An arginine on a loop of PCu(A)C, a copper chaperone from Streptomyces, stood out in the site studied here. Aromatic and acidic side chains of a 77-residue minibinder gathered around it, and the interface extended from there to the target's strands and its C-terminal tail.

Target sequence: EGRVLLPSAGGAETAAFFRIRNTGGSADSLIRVTSRGVTGGITLGRHRMNGGNAAYRATVGSVGIPAGGSVTMSPRGVDLAVSAPAGKWNSGDLVPFTLEFRHSGRVEVLAVAVRPGSVPLE

Starting binder: DDLKPKYILPLKDGSSIEFFQSTGKKRVRVWAEYKDGLLLQVSIKKSKSKSFDKTAKKMIKELIKLYPKLKKRIVEQ

Here is the predicted structure of the unmutated complex.
């Protein structure tokens, strides 16, 4: 299941998150993500602490998924930075993505466009 | 992972909204989480980035618009 956030007003970059499960018997890696709905590019990134309280996002070339394991992308971990102008998507739109894996090849998936705040506050 | 919030906004029920900042090559990202769920995220060019404090205050105002009862739930400073 995947989600892509609607860009904030005035912004041209947002984030997307997928949960990836490797049901195969050997490790694989996500090496590239593309989407016909995205013209400005998509980067894989990983958040890290730079000593003390400084956090940074490093663009990475791949993300490994162990045999039988999974990777859940999240705001504090691995994510996709997606260049999309504000107003491109409406809440609930299905946005196609192509996930390219080193061994499994290309997999077509859908992400739902969501507004920030889709997680309920109790 | 092991990212720590830059600011914690306590709520009266003992929970909190956590605010994070990360810096990329050209952009600064600021976002808010509640119980590990993403509430709001902005991405700002470094050249146009305001202080974290100003950005977080703006995001709190937006959260109150999205969740009107939130204002009553915030522990006053």
């Amino acid at each position: 299941e995947g989600r892509v956030l609607l860009p904030s007003a005035g912004g041209a970059e947002t984030a997307a998150f997928f949960r990836i499960r490797n049901t195969g018997g050997s490790a694989d890696s996500l090496i590239r993500v593309t989407s016909r709905g995205v013209t400005g590019g998509i980067t894989l990134g990983r958040h890290r602490m730079n000593g003390g309280n400084a956090a940074y996002r490093a663009t990475v070339g791949s993300v490994g998924i162990p045999a039988g394991g999974s990777v859940t992308m999240s705001p504090r971990g691995v994510d996709l930075a997606v260049s999309a102008p504000a107003g491109k998507w409406n809440s609930g739109d299905l946005v196609p993505f192509t996930l390219e894996f080193r061994h499994s090849g290309r997999v077509e998936v859908l992400a739902v466009a969501v507004r920030p705040g889709s997680v309920p506050l109790e | 992972d092991d990212l720590k919030p830059k600011y914690i906004l306590p709520l009266k029920d003992g929970s909190s909204i956590e605010f994070f900042q990360s810096t990329g090559k050209k952009r600064v990202r600021v976002w808010a989480e509640y119980k590990d769920g993403l509430l709001l995220q902005v991405s700002i060019k470094k050249s146009k980035s305001k202080s974290f404090d100003k950005t977080a205050k703006k995001m709190i105002k937006e959260l109150i618009k999205l969740y009107p009862k939130l204002k009553k739930r915030i522990v006053e400073q």

All structures and binding outcomes described here were computed, and none has been measured.

That arginine, the target's Arg76, lay against the binder's Leu3, Phe20 and Trp31 and formed salt bridges with its Glu33 and Asp36. Each round made mutations in the binder, starting from the best design so far, and was judged against that design.

The first round combined F20Y and S22L in the binder's second strand. Phe20 had rested on the target's Arg76, while Ser22 had hydrogen-bonded to target His47 and touched Ala55 and Tyr56. Once these mutations were made, the predicted interaction was severely undermined, and no reliable complex emerged. Leucine cannot replace a hydroxyl's hydrogen bond and may have crowded the site, although the tyrosine could also have contributed.

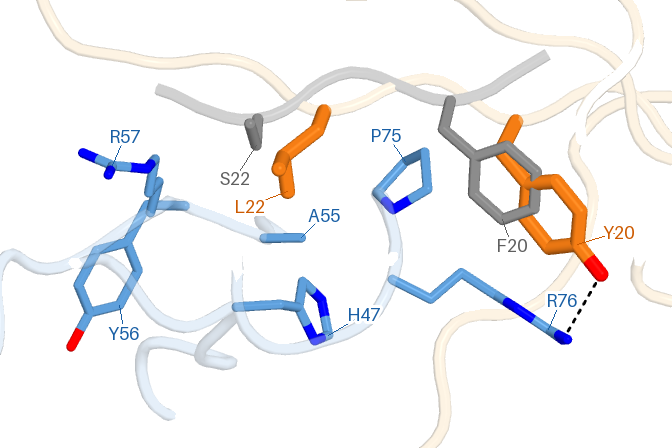
S22L and F20Y near target His47, Ala55, Tyr56 and Arg76, with old side chains gray, new ones orange and target residues blue. Throughout, dashed lines are the polar contacts of just the one model drawn; a bond that most other predictions lack is treated as absent in the text.

The second round tried P10K and T23I. The binder's Pro10, in the first strand, had no lasting contact, whereas its Thr23 paired backbone to backbone with target Ala55 and Arg57. The variant showed essentially unchanged predicted binding and was set aside. Ile23 kept the pairing and added contact with target Tyr56, while Lys10 stayed unengaged. Threonine and isoleucine are both β-branched and suit strands, which probably explains the tolerance.

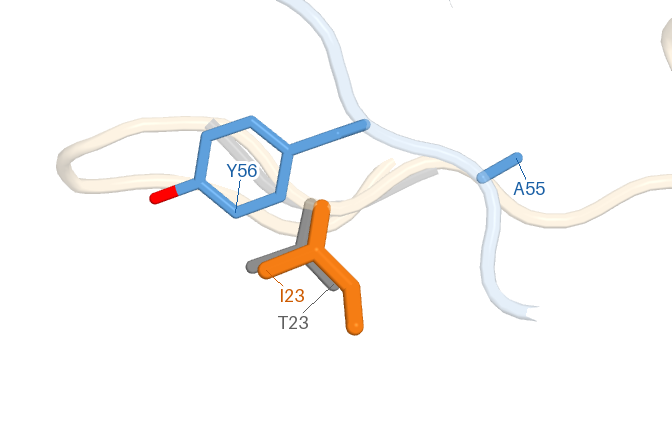
T23I beside target Ala55 and Tyr56.

Next came R27H and L66M. The binder's Arg27, in the third strand, had leaned on target Glu13, and its Leu66, in the first helix, had no steady partner. Modelled engagement of the target improved, and both mutations were kept. His27 still met Glu13, and Met66 grazed target Pro116. Elsewhere, binder Ile17 reached target Leu121, and binder Ser22 traded its contact with target Tyr56 for a hydrogen bond to the Arg57 backbone. The gain may have come from a small resettling of the interface.

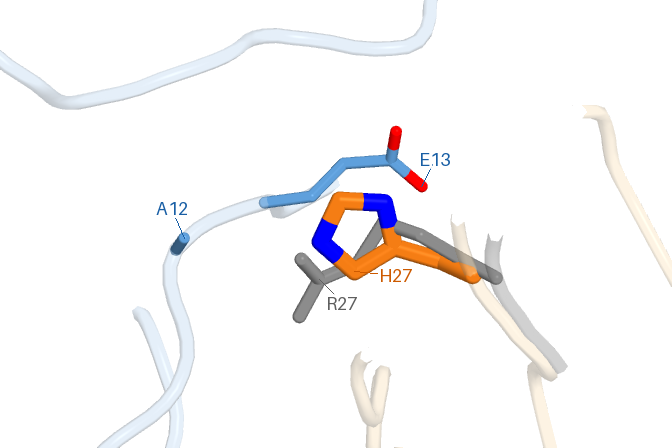
R27H beside target Ala12 and Glu13.

Round four paired S22M with Y34V. Binder Ser22 now bonded to target His47 and Arg57, and binder Tyr34, in the third strand, lay on target Leu121. Checked in silico, the pair looked like a major downgrade and was discarded. The binder could not be placed with confidence. A larger residue without a hydroxyl again seemed ill suited to position 22, though losing the aromatic ring at 34 may also have mattered.

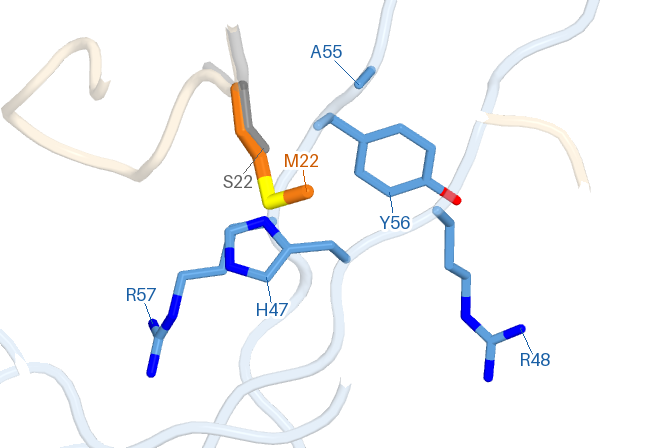
S22M laid onto the earlier pose, near target His47, Ala55 and Arg57.

In round five, S22W replaced the same serine, and L70F changed a leucine in the binder's second helix that touched target Leu121. Predicted affinity fell sharply, leaving no dependable pose. Every bulky replacement of Ser22 had now fared badly, each with a different companion mutation, which suggested that this spot needed a small, polar side chain.

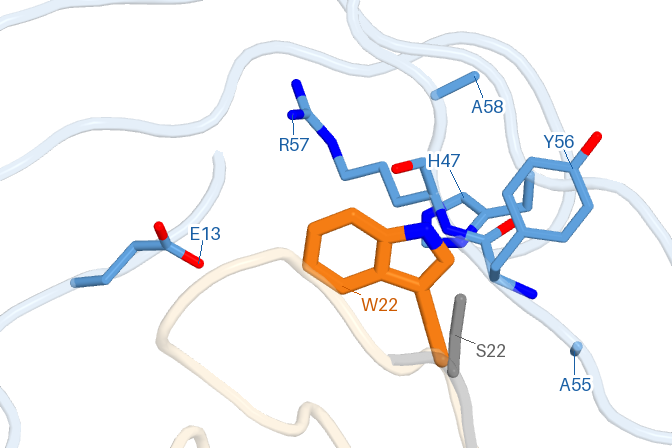
S22W laid onto the earlier pose, near target His47, Tyr56 and Arg57.

Round six introduced R29Y and S43R in the third and fourth strands. Binder Arg29 had formed salt bridges with target Glu13 and Asp79, despite the nearby positive charge of target Arg57, and binder Ser43 had hydrogen-bonded to Glu13. With these mutations, the binder was predicted to grip less well, so neither was kept. Tyr29 bonded to Glu13 and lay against target His47 and Arg57, while Arg43 took over the salt bridges and was itself close to Arg57. The acidic patch was perhaps better served from the original arginine position.

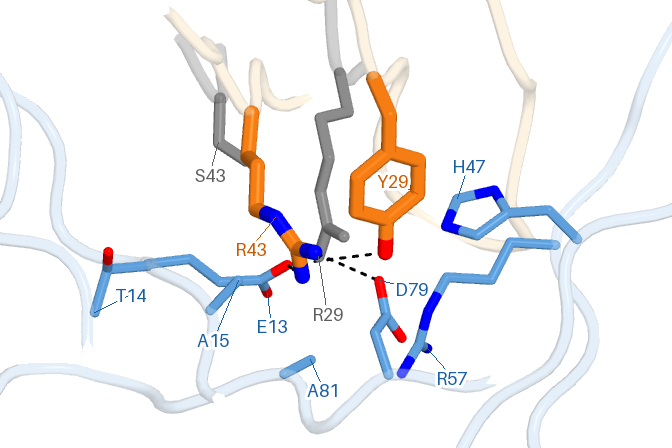
R29Y and S43R among target Glu13, His47, Arg57 and Asp79.

Round seven made D1S and G37D. The binder's N-terminal Asp1 had no stable contact, and its Gly37, in the fourth strand, only brushed target Val119. Once both were changed, the computed interaction was strengthened, and this became the best design so far. Ser1 touched target Arg76 and bonded to its backbone, Asp37 settled against Val119, and binder Arg73 moved its hydrogen bond from the backbone of target Leu121 to that of Glu122. Either mutation could have supplied the benefit.

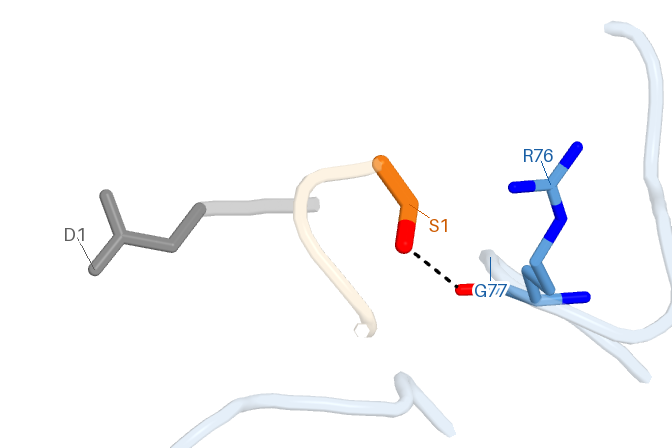
D1S near target Arg76 and Gly77, with the old binder laid onto the new pose.

G24W and R73Y followed in round eight. The binder's loop residue Gly24 had scarcely reached target Arg57, while Arg73, in its second helix, held the backbone of target Glu122. This variant showed poorer predicted binding and was dropped. Trp24 lay against target Glu13 and Arg57, Tyr73 touched target Leu121 and bonded to Glu122, and binder His27 lost a hydrogen bond to Glu13. Possibly the indole was too bulky, or the acidic end of the target preferred a positive neighbor.

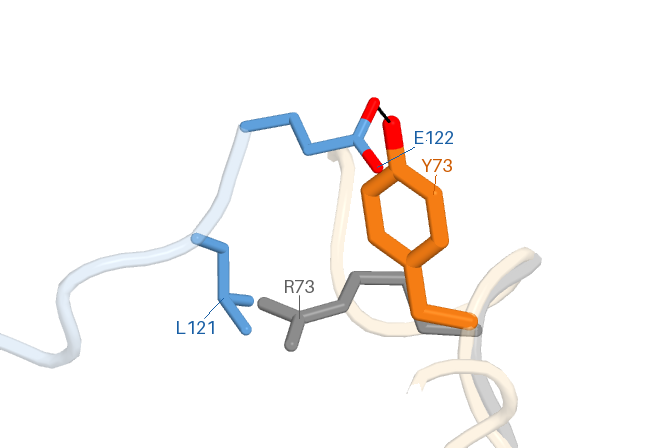
R73Y beside target Leu121 and Glu122.

Round nine changed that glycine again with G24L and added D13N at a binder loop position lacking any regular contact. The computed effect on target engagement was favorable, and both mutations were carried forward. Leu24 rested on target Arg57, Asn13 bonded to the backbone of target Glu122, and binder Arg29 gained contacts with target Thr14 and Ala15. Leucine may have suited the arginine's aliphatic stem, and removing a negative charge near Glu122 may have eased repulsion. The His27 hydrogen bond vanished here too, so its loss alone was unlikely to explain round eight.

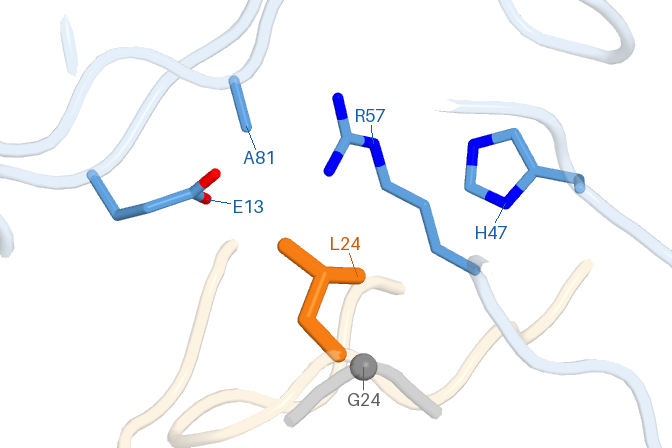
G24L near target Glu13, His47, Arg57 and Ala81.

Round ten combined L24A, which shortened the binder leucine lying on target Arg57, with K35I, at a loop lysine with no steady partner. Predicted affinity was greatly reduced. Ala24 hardly reached Arg57, Ile35 stayed unengaged, and binder Ser22 and Arg29 lost their hydrogen bonds to the target backbone. Since glycine had served earlier at position 24, lost packing seemed an incomplete explanation, and Lys35 may have mattered in a way the contacts did not reveal.

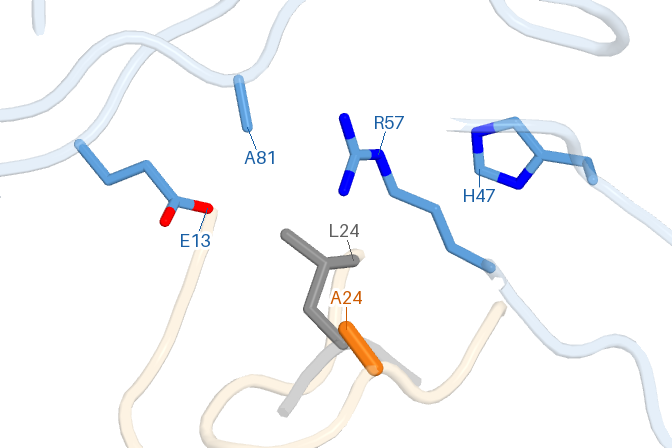
L24A near target Glu13, His47, Arg57 and Ala81.

Round eleven tested E33R and L70A. Glu33, in the binder's third strand, had formed a salt bridge with target Arg76, and binder Leu70 had touched target Leu121. With these mutations, the modelled grip was far worse, and no trustworthy arrangement was found. The charge reversal probably set arginine against arginine, while alanine would have offered the target's tail less hydrophobic cover.

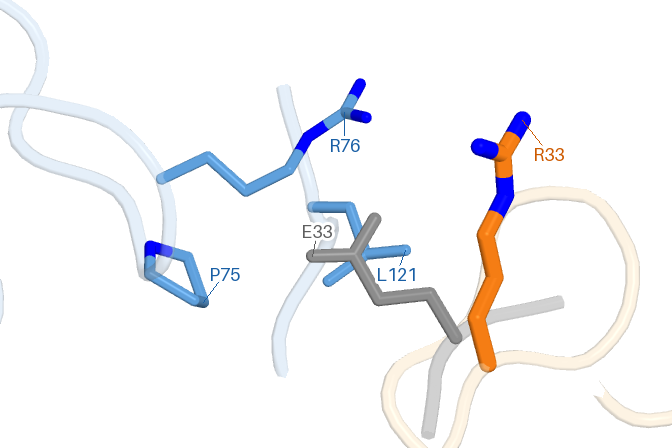
E33R near target Pro75, Arg76 and Leu121.

In round twelve, E33D shortened the same glutamate, and M66L restored leucine where binder Met66 now touched target Gly117. In silico, the exchange looked about even, and it was not adopted. Asp33 kept the salt bridge to target Arg76 without the packing, binder Glu18 also paired with that arginine, and Leu66 met target Pro116 and Gly117. Charge thus appeared more important than length at position 33, and methionine seemed dispensable at 66.

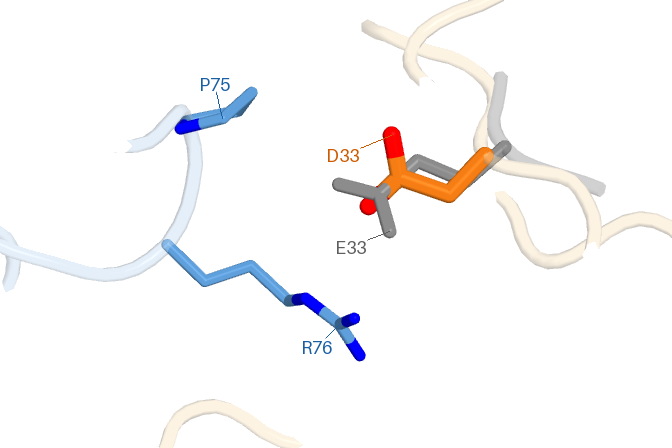
E33D beside target Pro75 and Arg76.

Round thirteen brought L3Y and Y34I. The binder's loop residue Leu3 had nestled among target His47, Arg48, Met49, Ala55 and Arg76, and its Tyr34 had covered target Leu121. Once these mutations were made, the predicted interaction was greatly weakened. Tyr3 no longer touched Arg48, Ile34 still reached Leu121, and binder Ser22 and Trp31 lost their packing against His47. A rigid ring at position 3 may have displaced its neighbors, though its effect could not be separated from that of Y34I.

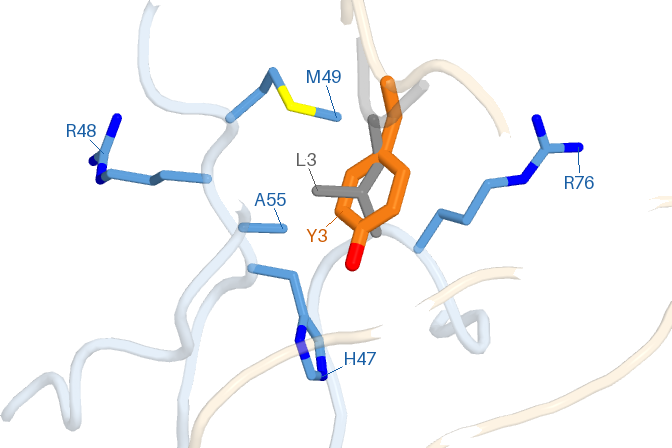
L3Y among target His47, Arg48, Met49, Ala55 and Arg76.

Round fourteen joined K35I to L38N. Binder Lys35 had no persistent contact, but Leu38, in the fourth strand, lay against target Leu5, Pro75 and Pro116 and paired its backbone with target Gly117. The variant showed much poorer predicted binding, with no convincing bound structure. A polar amide probably matched this nonpolar patch badly, although K35I had also been part of an earlier large loss.

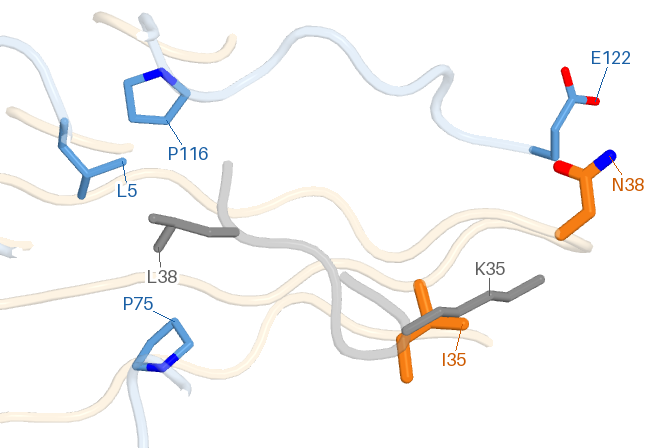
L38N and K35I laid onto the earlier pose, near target Leu5, Pro75, Pro116 and Glu122.

Round fifteen made N13L and L38T. Binder Asn13 had bonded to the backbone of target Glu122, and binder Leu38 had occupied the same nonpolar patch. Computed engagement of the target was sharply reduced, and the binder's position became uncertain. Threonine may have been too short and polar for the patch, while leucine at 13 could offer no side-chain hydrogen bond.

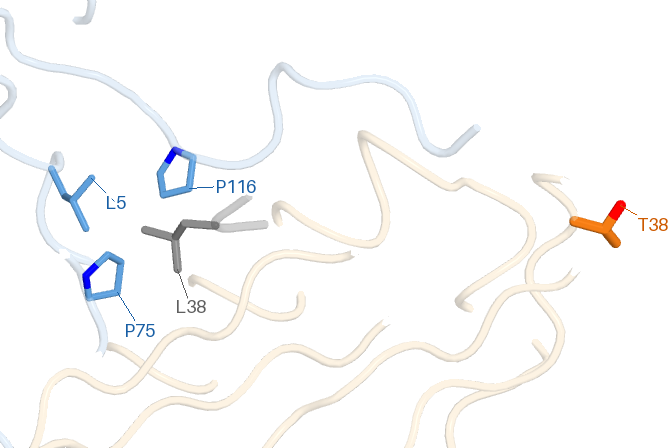
L38T laid onto the earlier pose, near target Leu5, Pro75 and Pro116.

Round sixteen paired W31V with L38Y. Trp31, in the binder's third strand, had spanned target His47, Pro75 and Arg76, sharing Pro75 with binder Leu38. Checked by computation, this looked like a large step down. Val31 retained only Pro75, and Tyr38 touched target Leu5 and Val114 but lost the prolines and the backbone pairing. Valine was probably too small and tyrosine the wrong shape, and new contacts along the target's tail did not compensate.

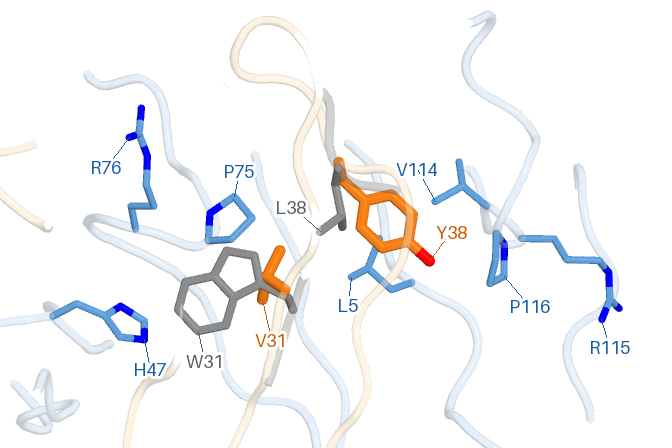
W31V and L38Y near target Leu5, His47, Pro75, Arg76 and Val114.

Round seventeen tried L3A and K35L. Binder Leu3 had filled the space between target His47, Met49 and Arg76, while binder Lys35 had no regular partner. Predicted affinity dropped steeply, and no credible complex remained. Alanine probably left that space underfilled, but a hydrophobic residue at 35 again clouded the attribution.

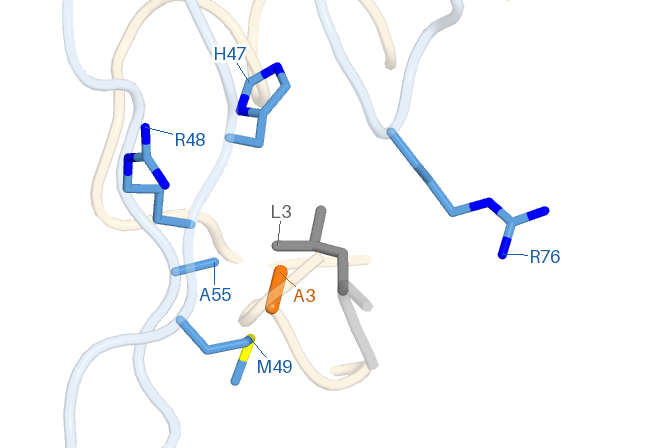
L3A laid onto the earlier pose, among target His47, Arg48, Met49, Ala55 and Arg76.

The best design overall was therefore that of round nine, carrying D1S, D13N, G24L, R27H, G37D and L66M. It was predicted to bind far better than the starting design, with a confidently modelled interface.

Final binder: SDLKPKYILPLKNGSSIEFFQSTLKKHVRVWAEYKDDLLLQVSIKKSKSKSFDKTAKKMIKELIKMYPKLKKRIVEQ

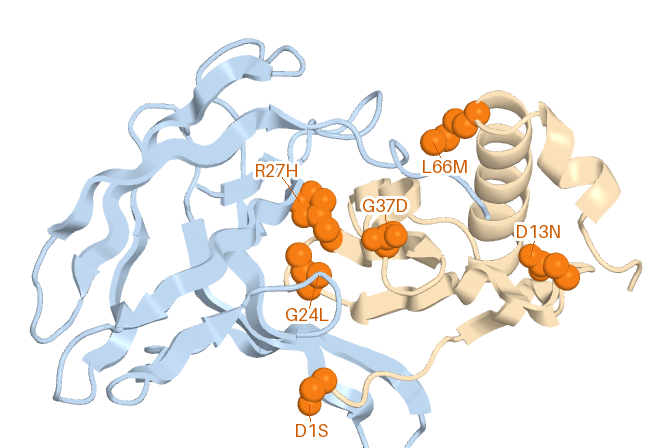
The whole final complex, with the target pale blue, the binder pale orange and side chains that differ from the start as orange spheres.

Because mutations came in pairs, the preferences of single positions remained inferences. Around target Arg76, the predictions favored a binder with leucine at 3, aromatic rings at 20 and 31, and acids at 33 and 36, with either glutamate or aspartate serving at 33. Beside target His47 and Ala55 to Arg57, they favored a small hydrogen-bonding serine at 22, a strand-forming residue at 23 and leucine at 24. Target Glu13 and Asp79 were best met by binder Arg29, supported by Ser43. Toward the target's tail, the favored binder placed Leu38 on the nonpolar patch, paired its backbone with target Gly117, surrounded target Leu121 with Tyr34, Leu39, Tyr67 and Leu70, and offered hydrogen bonds from Asn13 and Arg73.

The predictions argued against bulk at binder position 22, a positive charge at 33, moving the arginine from 29 to 43, shrinking the aromatics at 31 or 34, and exchanging the leucines at 3, 38 or 70 for smaller, polar or aromatic residues. They also disfavored every variant with a hydrophobic replacement for Lys35, even though that lysine made no steady contact with the target in the best design.